# Shaping a helical minibinder against a mannitol-specific enzyme IIA

A histidine on a surface loop, with an arginine to one side and a hydrophobic patch to the other, marks this binding site. It belongs to the mannitol-specific phosphotransferase enzyme IIA component from Actinomycetes, here the target of a 66-residue minibinder. All structures and binding outcomes below are computational estimates, and none has been measured.

Target sequence: MPENSILQPSSVRLGLASVSKQEAIRMCAQVLVDCGAATEDYFAGMLAREQQISTYLGEGVAIPHGTNEARAHIRSAALGFLQFPDGIDWDGNEVKVCIPIASASDEHLGILASLAEALMEPEAAERLRVTDSVAEVIDLLTPAEEN

Starting binder: DDDDDSPIDVFEKIIKLIQVFFRARGDDDDEDIEEVFEEIAEDFDDEHASLVRAIMRRLLRRFRRQ

Here is the predicted structure of the unmutated complex.
Amino acid sequence: MPENSILQPSSVRLGLASVSKQEAIRMCAQVLVDCGAATEDYFAGMLAREQQISTYLGEGVAIPHGTNEARAHIRSAALGFLQFPDGIDWDGNEVKVCIPIASASDEHLGILASLAEALMEPEAAERLRVTDSVAEVIDLLTPAEEN
Amino acid sequence: DDDDDSPIDVFEKIIKLIQVFFRARGDDDDEDIEEVFEEIAEDFDDEHASLVRAIMRRLLRRFRRQ
């Protein structure tokens, strides 16, 4: 059976100490490497992508992901979730949640819809920024199952 | 600027749509949101149009409830 969850509990990192934007992106890449979704080379692609145009979405959330060329370093679709409760300076915006994305193809575009919908709910967005429950993060970010 | 062989990735276009929406929410000028959504939507093909419309509809509904 195909896996319907691309965010594994081990890829949810809560309560992280604030770091620089670049270090947060490195940590994001490492989460994707640790779960087997990407190789170590993906970090450089993620950093390059952020330097082109920031991946800051709004609501305290950034979505670090690689350039199109860096998709060669992706092994499977996955998300990470990194929570920095005290905030990170993201070029003048405050980021408390980073959701790194590994996607090699367009077949996982529903991930973006699910992220947007979750972040549109002010209560859900606040829960993501403050929760200490890994299960709650996964529940809030799991797409409605193909209904 | 590549026009034929390297179109903007649909993934990146959807990210831009979401970014534009969240930036515009802090502004009381909803004319800017509709104009930007129309401009962005022109870049999507039919295969992805229903996903884009679902996202846009959800975002606009939330915006108007504020």

Every swap is in the binder, and each variant is built on and compared with the best design so far.

## Around target His65 and away from the interface

The first variant combines Asp9Gln, Phe11Leu and Arg62Ala. On binder helix 1, Asp9 grazes target Asn68, while Phe11 lies against target His65, Ile101, Leu109 and Leu112. On helix 3, Arg62 touches target Met120 and forms a salt bridge with Glu121.

The variant outperforms the start in silico and is kept. Leu11 retains target His65 and Ile101, the salt bridge disappears, and binder Arg58 gains a hydrogen bond to target Ser114. A smaller residue at 11 may let the helices settle better, though no swap is isolated.

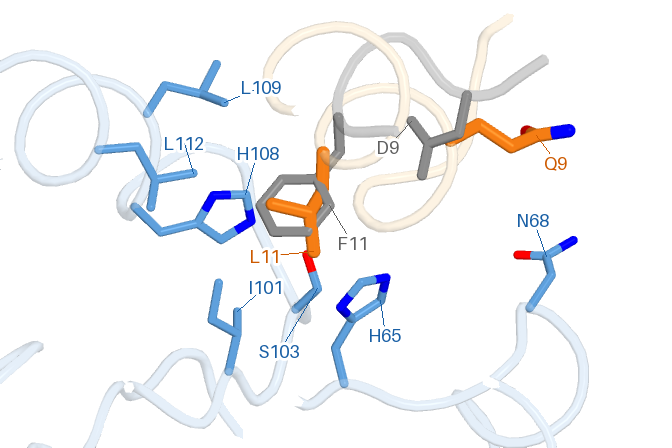
Phe11Leu and Asp9Gln near target His65, Asn68 and Ile101, with old side chains gray, new ones orange and target residues blue. Dashes in these pictures mark polar contacts in a single prediction; the text counts only contacts that most of the models share.

Asp1Asn, Gly26Arg and Val36Gln change the N-terminus, helix 1 and helix 2, at positions without lasting target contact. Together they are predicted to be beneficial and carry forward. The new residues also stay clear, but binder Arg25 now hydrogen-bonds to the backbone of target Leu119 and Met120, suggesting an indirect effect.

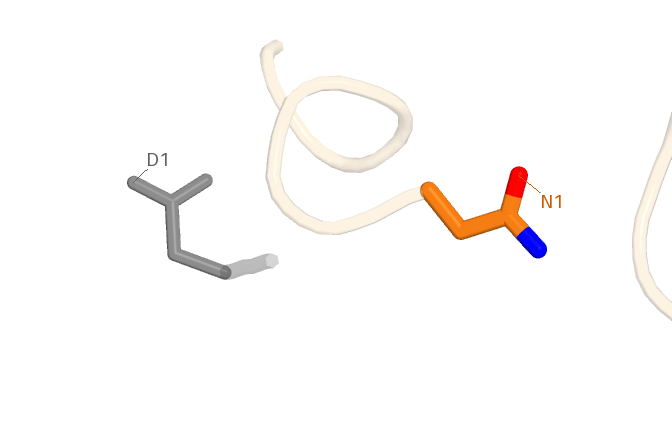
Asp1Asn, with the old binder overlaid on the new pose and no target residue nearby.

## Along helix 1 and across to helix 3

Next come Pro7Lys, Glu12Ala and Phe22Arg. Pro7 rests on target Ser103 through Ser105, Glu12 pairs with target Arg49 and hydrogen-bonds to His65, and Phe22 covers a patch including target Leu57 and Leu119. The set is predicted to be strongly deleterious and is dropped. No reliable pose emerges. Losing the salt bridge or putting charge on a greasy patch could each be responsible.

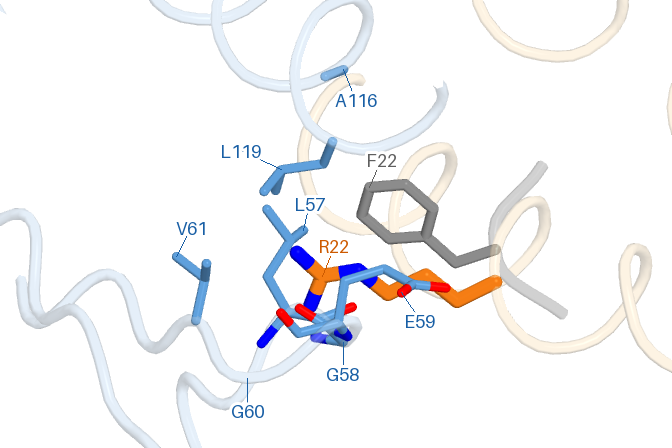
Phe22Arg overlaid on the earlier pose, near target Leu57, Glu59 and Leu119.

Ile8Gln and Gln19Leu replace an isoleucine touching target Thr67, Asn68 and Arg71, and a glutamine skimming target Tyr56 and Leu57. This pair outperforms the best design so far in silico and stays. Gln8 hydrogen-bonds to the backbone of target Gly66, and Leu19 sits against target Leu57. Each plausibly matches its surroundings better, one polar and the other hydrophobic.

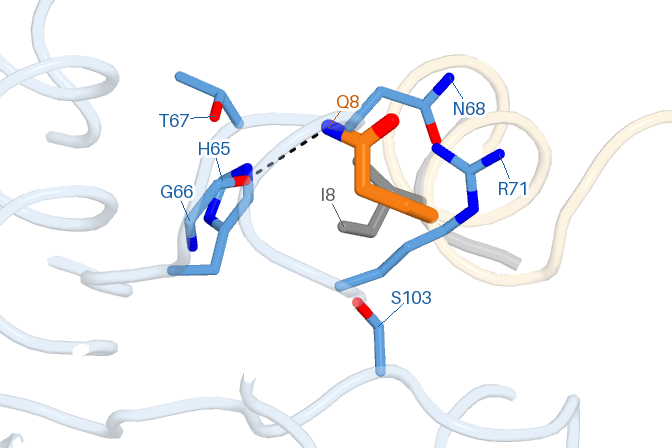
Ile8Gln beside target Gly66, Thr67 and Asn68.

Ala62Ser alters a helix 3 residue now resting on target Glu117. It underperforms in silico, so alanine remains. Serine only brushes target Glu117 and Met120, and its lower helix propensity may add to the cost.

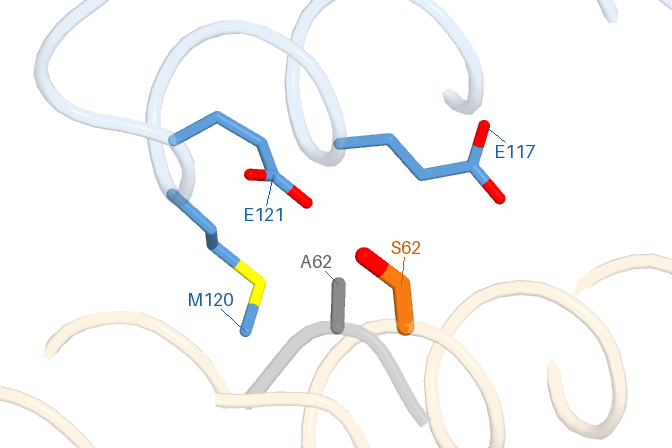
Ala62Ser near target Glu117, Met120 and Glu121.

Gln8Val, Leu19Gln and Arg25Ala change residues that contact target Gly66, Leu57 and the Leu119–Met120 backbone, respectively. The combination is predicted to be neutral and is not adopted. The hydrogen bonds from positions 8 and 25 vanish, while Gln19 makes one to the backbone of target Tyr56 and new packing appears elsewhere. Gains and losses may cancel.

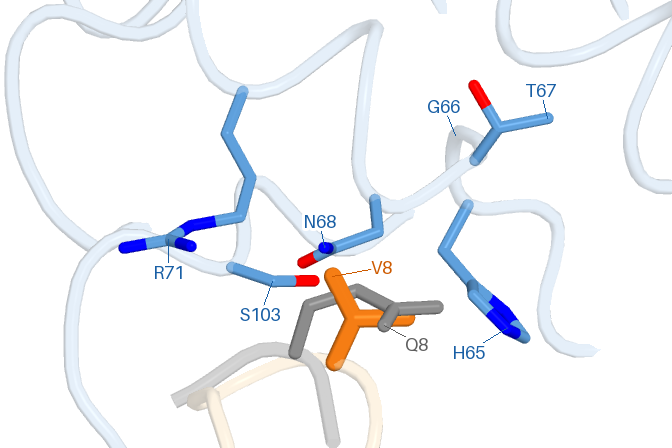
Gln8Val beside target Gly66, Asn68 and Arg71.

## The central patch and the helices around it

Leu11Tyr changes only the leucine lying on target His65 and Ile101. It underperforms by a wide margin in silico and is discarded. The binder can no longer be placed with confidence. Since phenylalanine was accommodated in the starting design, tyrosine's hydroxyl may lack room or a partner.

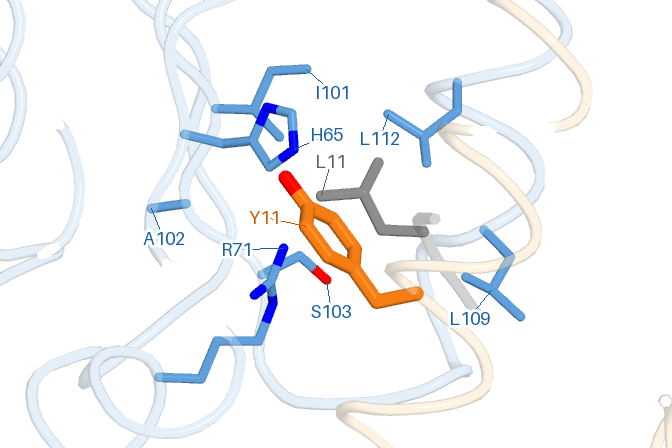
Leu11Tyr among target His65, Ile101, Leu109 and Leu112.

Met56Phe affects a helix 3 position with no persistent target contact. The swap is predicted to be beneficial and is retained. Phenylalanine makes no such contact either, so the interface does not explain the gain. Better packing within the binder is one possibility.

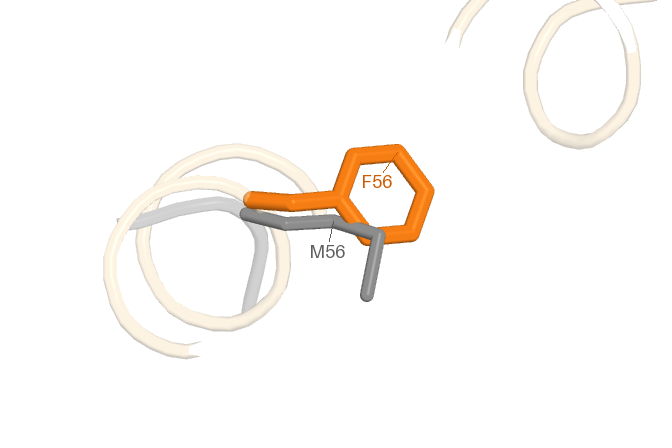
Met56Phe, with no target residue close enough to show.

Glu12Asp, Arg25Asn and Arg58Glu arrive together. Glu12 engages target Arg49 and His65, Arg25 reaches the target backbone, and Arg58 bonds to target Ser114 and Glu117. The result is predicted to be strongly deleterious, and all three revert. There is no dependable pose to inspect, but the shorter side chains may fall short of their partners, and Glu58 could repel target Glu117.

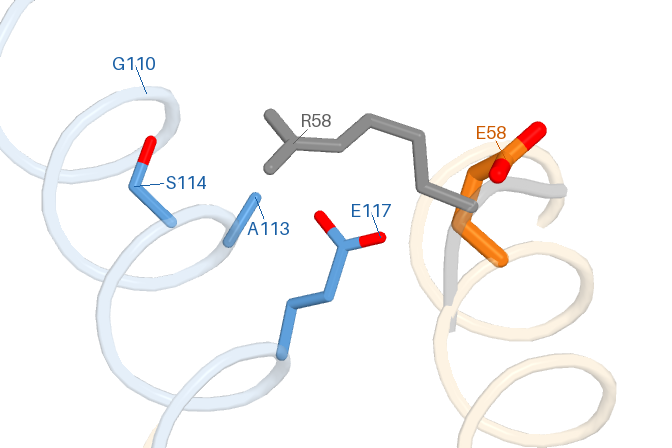
Arg58Glu near target Ala113, Ser114 and Glu117.

Another variant carries Leu11Val, Ile55Val and Gln66His. Leu11 touches target His65 and Ile101, Ile55 on helix 3 meets target Ala113, and terminal Gln66 lies on target Met120 and Glu121. It underperforms in silico and is set aside. Val11 trades target His65 for His108, and Val55 hardly reaches its partner. That thinner packing may outweigh a new hydrogen bond from binder His66 to target Glu121.

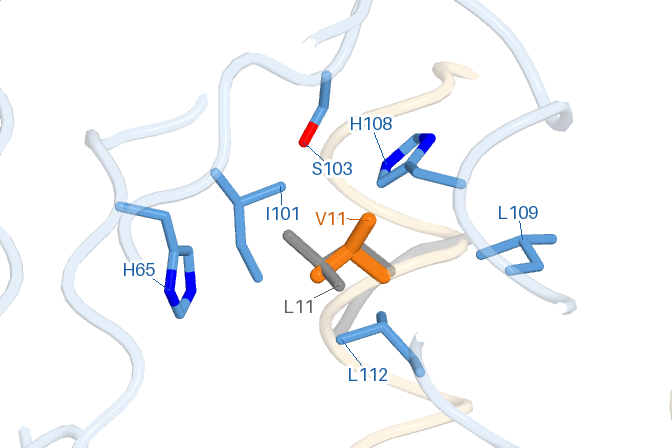
Leu11Val among target His65, Ile101 and His108.

Ile15Tyr replaces the helix 1 residue seated on target Ile63. It is predicted to be deleterious, and isoleucine stays. Tyrosine keeps that contact and adds hydrogen bonds to the backbone of target Ser54 and Tyr56, so the contacts alone do not account for the loss. Fitting the larger ring may cause strain.

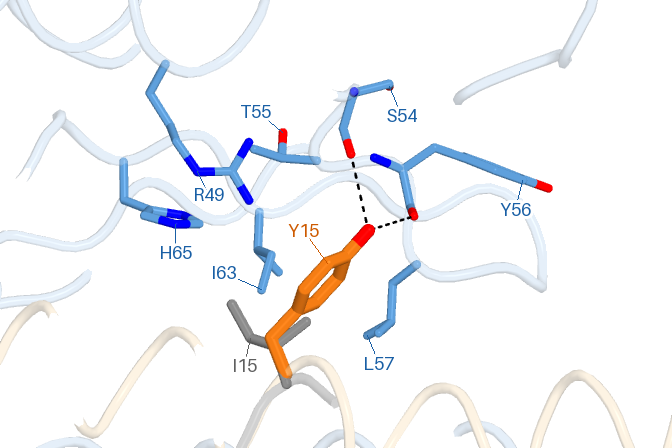
Ile15Tyr near target Ser54, Tyr56, Leu57 and Ile63.

## The hydrophobic face of helix 1

Ser6Thr and Asp32Gly, both in loops, accompany Phe22Leu. Ser6 hydrogen-bonds to target Asn68, Asp32 has no regular target partner, and Phe22 now touches target Leu57, Ala116, Leu119 and Met120. In silico this variant outperforms the best design so far and replaces it. Thr6 preserves the hydrogen bond, and Leu22 keeps target Leu57 and Leu119. Binder Leu59 and Phe63 pick up target Ala116 and Met120, so the smaller leucine may make room for helix 3, though its own share is unknown.

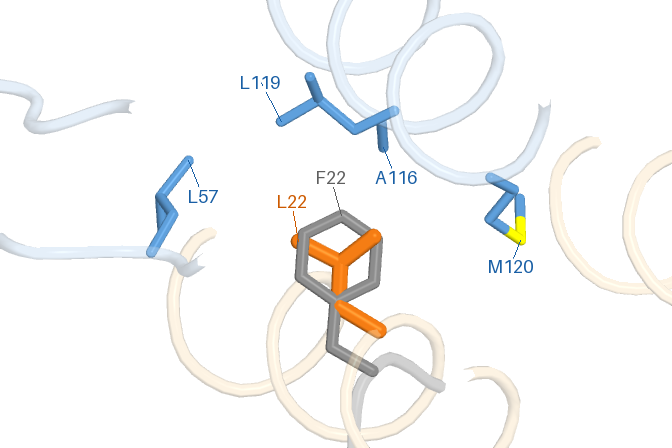
Phe22Leu beside target Leu57, Ala116, Leu119 and Met120.

In the variant with Ile14Val, Phe21Ala and Glu39Ala, the first two old residues touch target Leu109 and Met120, respectively, while Glu39 on helix 2 is off the interface. The trio underperforms in silico and is dropped. Val14 holds its contact, but Ala21 scarcely reaches target Met120, and binder Leu59 loses target Ala113 and Ala116. Reduced hydrophobic coverage is a likely cause.

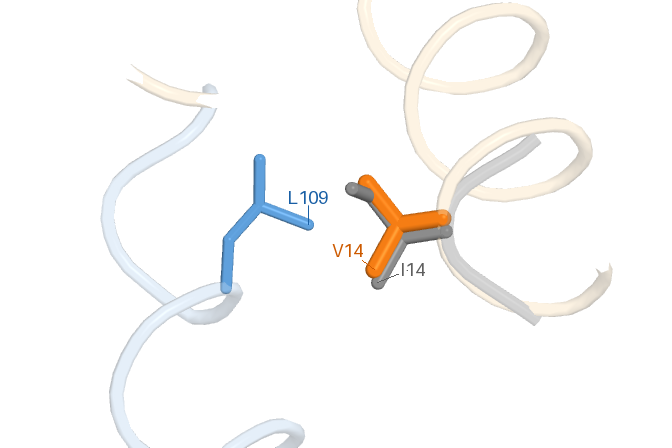
Ile14Val next to target Leu109.

Gln9Leu, Leu11Val and Ile18Val follow. Gln9 meets target Asn68, Leu11 contacts target His65, Ile101 and His108, and Ile18 spans target Leu112 and Ala116. These swaps are predicted to be deleterious together and are not kept. Leu9 retains its neighbor, but Val11 holds only target His108 and Val18 only target Ala116. Valine again seems too short.

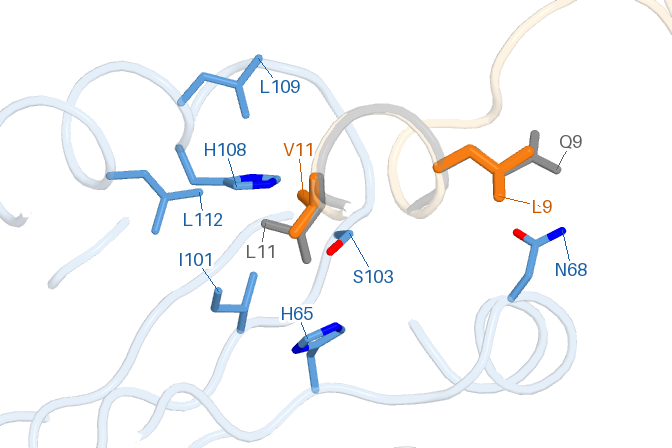
Leu11Val and Gln9Leu near target His65, Asn68, Ile101 and His108.

## The chain ends and the rim

Asp3Pro lies in the N-terminal loop, where aspartate has no stable target contact. It is predicted to be neutral and is left out. Proline makes none either, which probably explains the indifference.

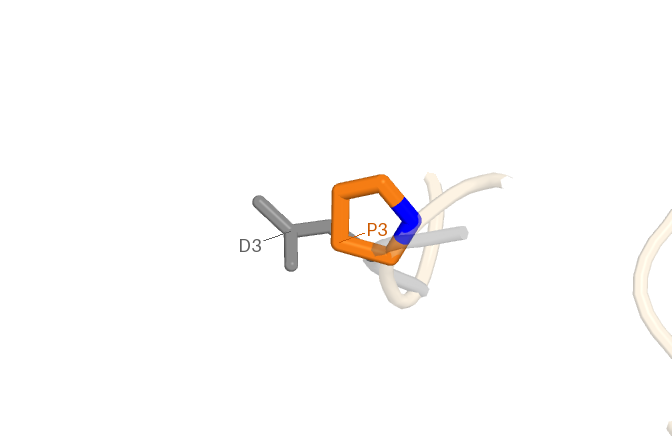
Asp3Pro, with no target residue within drawing range.

Asp2Leu, Leu17Ile and Arg65Ala change noncontacting residues in that loop, helix 1 and helix 3. The variant roughly ties in silico, leaving the best design so far in place. The replacements remain off the target, and a new contact between binder Ile55 and target Leu109 brings no evident gain.

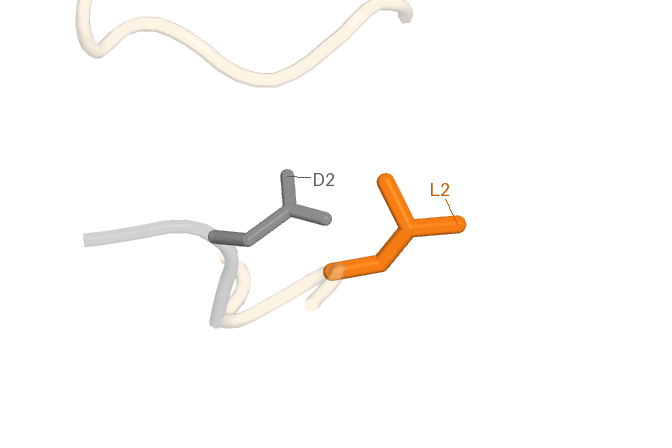
Asp2Leu, with no target residue nearby.

Gln8Leu, Ile14Tyr and Gln66Leu replace, in order, the residue bonded to target Gly66, the one on target Leu109, and one now just brushing target Met120 and Glu121. This variant underperforms severely in silico and is rejected. Leu8 loses the hydrogen bond, Tyr14 keeps its partner, and Leu66 packs more closely, while binder Leu11 loses target His108. The missing bond or crowding by tyrosine may contribute, although an earlier variant lost that bond without net harm.

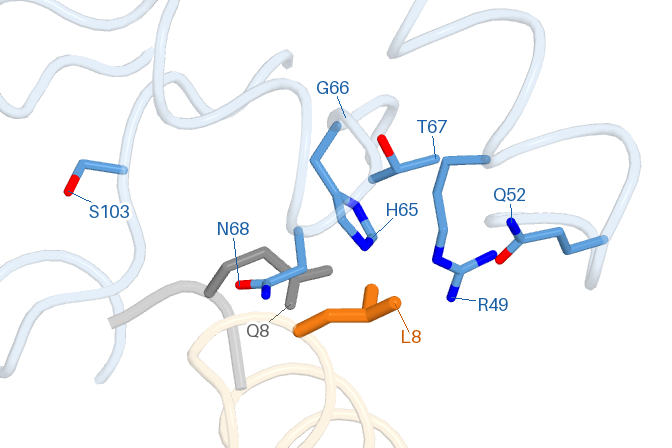
Gln8Leu beside target Gly66, Thr67 and Asn68.

## What the site asks of a binder

The overall best is the variant that introduces Ser6Thr, Phe22Leu and Asp32Gly. It inherits Asp1Asn, Ile8Gln, Asp9Gln, Phe11Leu, Gln19Leu, Gly26Arg, Val36Gln, Met56Phe and Arg62Ala, and far outperforms the start in silico.

Final binder: NDDDDTPQQVLEKIIKLILVFLRARRDDDDEGIEEQFEEIAEDFDDEHASLVRAIFRRLLRAFRRQ

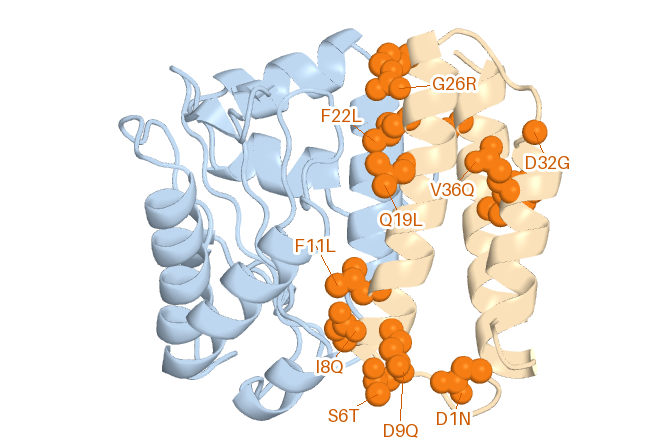
The whole final complex, with the target pale blue, the binder pale orange and side chains that differ from the start as orange spheres.

The predictions favor medium-sized aliphatic residues along binder helix 1: Leu11 against target His65 and Ile101, isoleucines at 14, 15 and 18, and leucines at 19 and 22 over target Leu57. Binder Phe21, Leu59 and Phe63 cover target Met120. Single swaps also favor alanine over serine at 62 and phenylalanine over methionine at 56.

Around that core, the favored design pairs binder Glu12 with target Arg49 and His65, binder Arg58 with target Ser114 and Glu117, and binder Gln8 with the backbone of target Gly66.

The clearest thing to avoid is tyrosine at 11 or 15. The predictions also disfavor trimming the core to valine or alanine and disrupting the charge pairs at 12 and 58, though those lessons rest on combined swaps.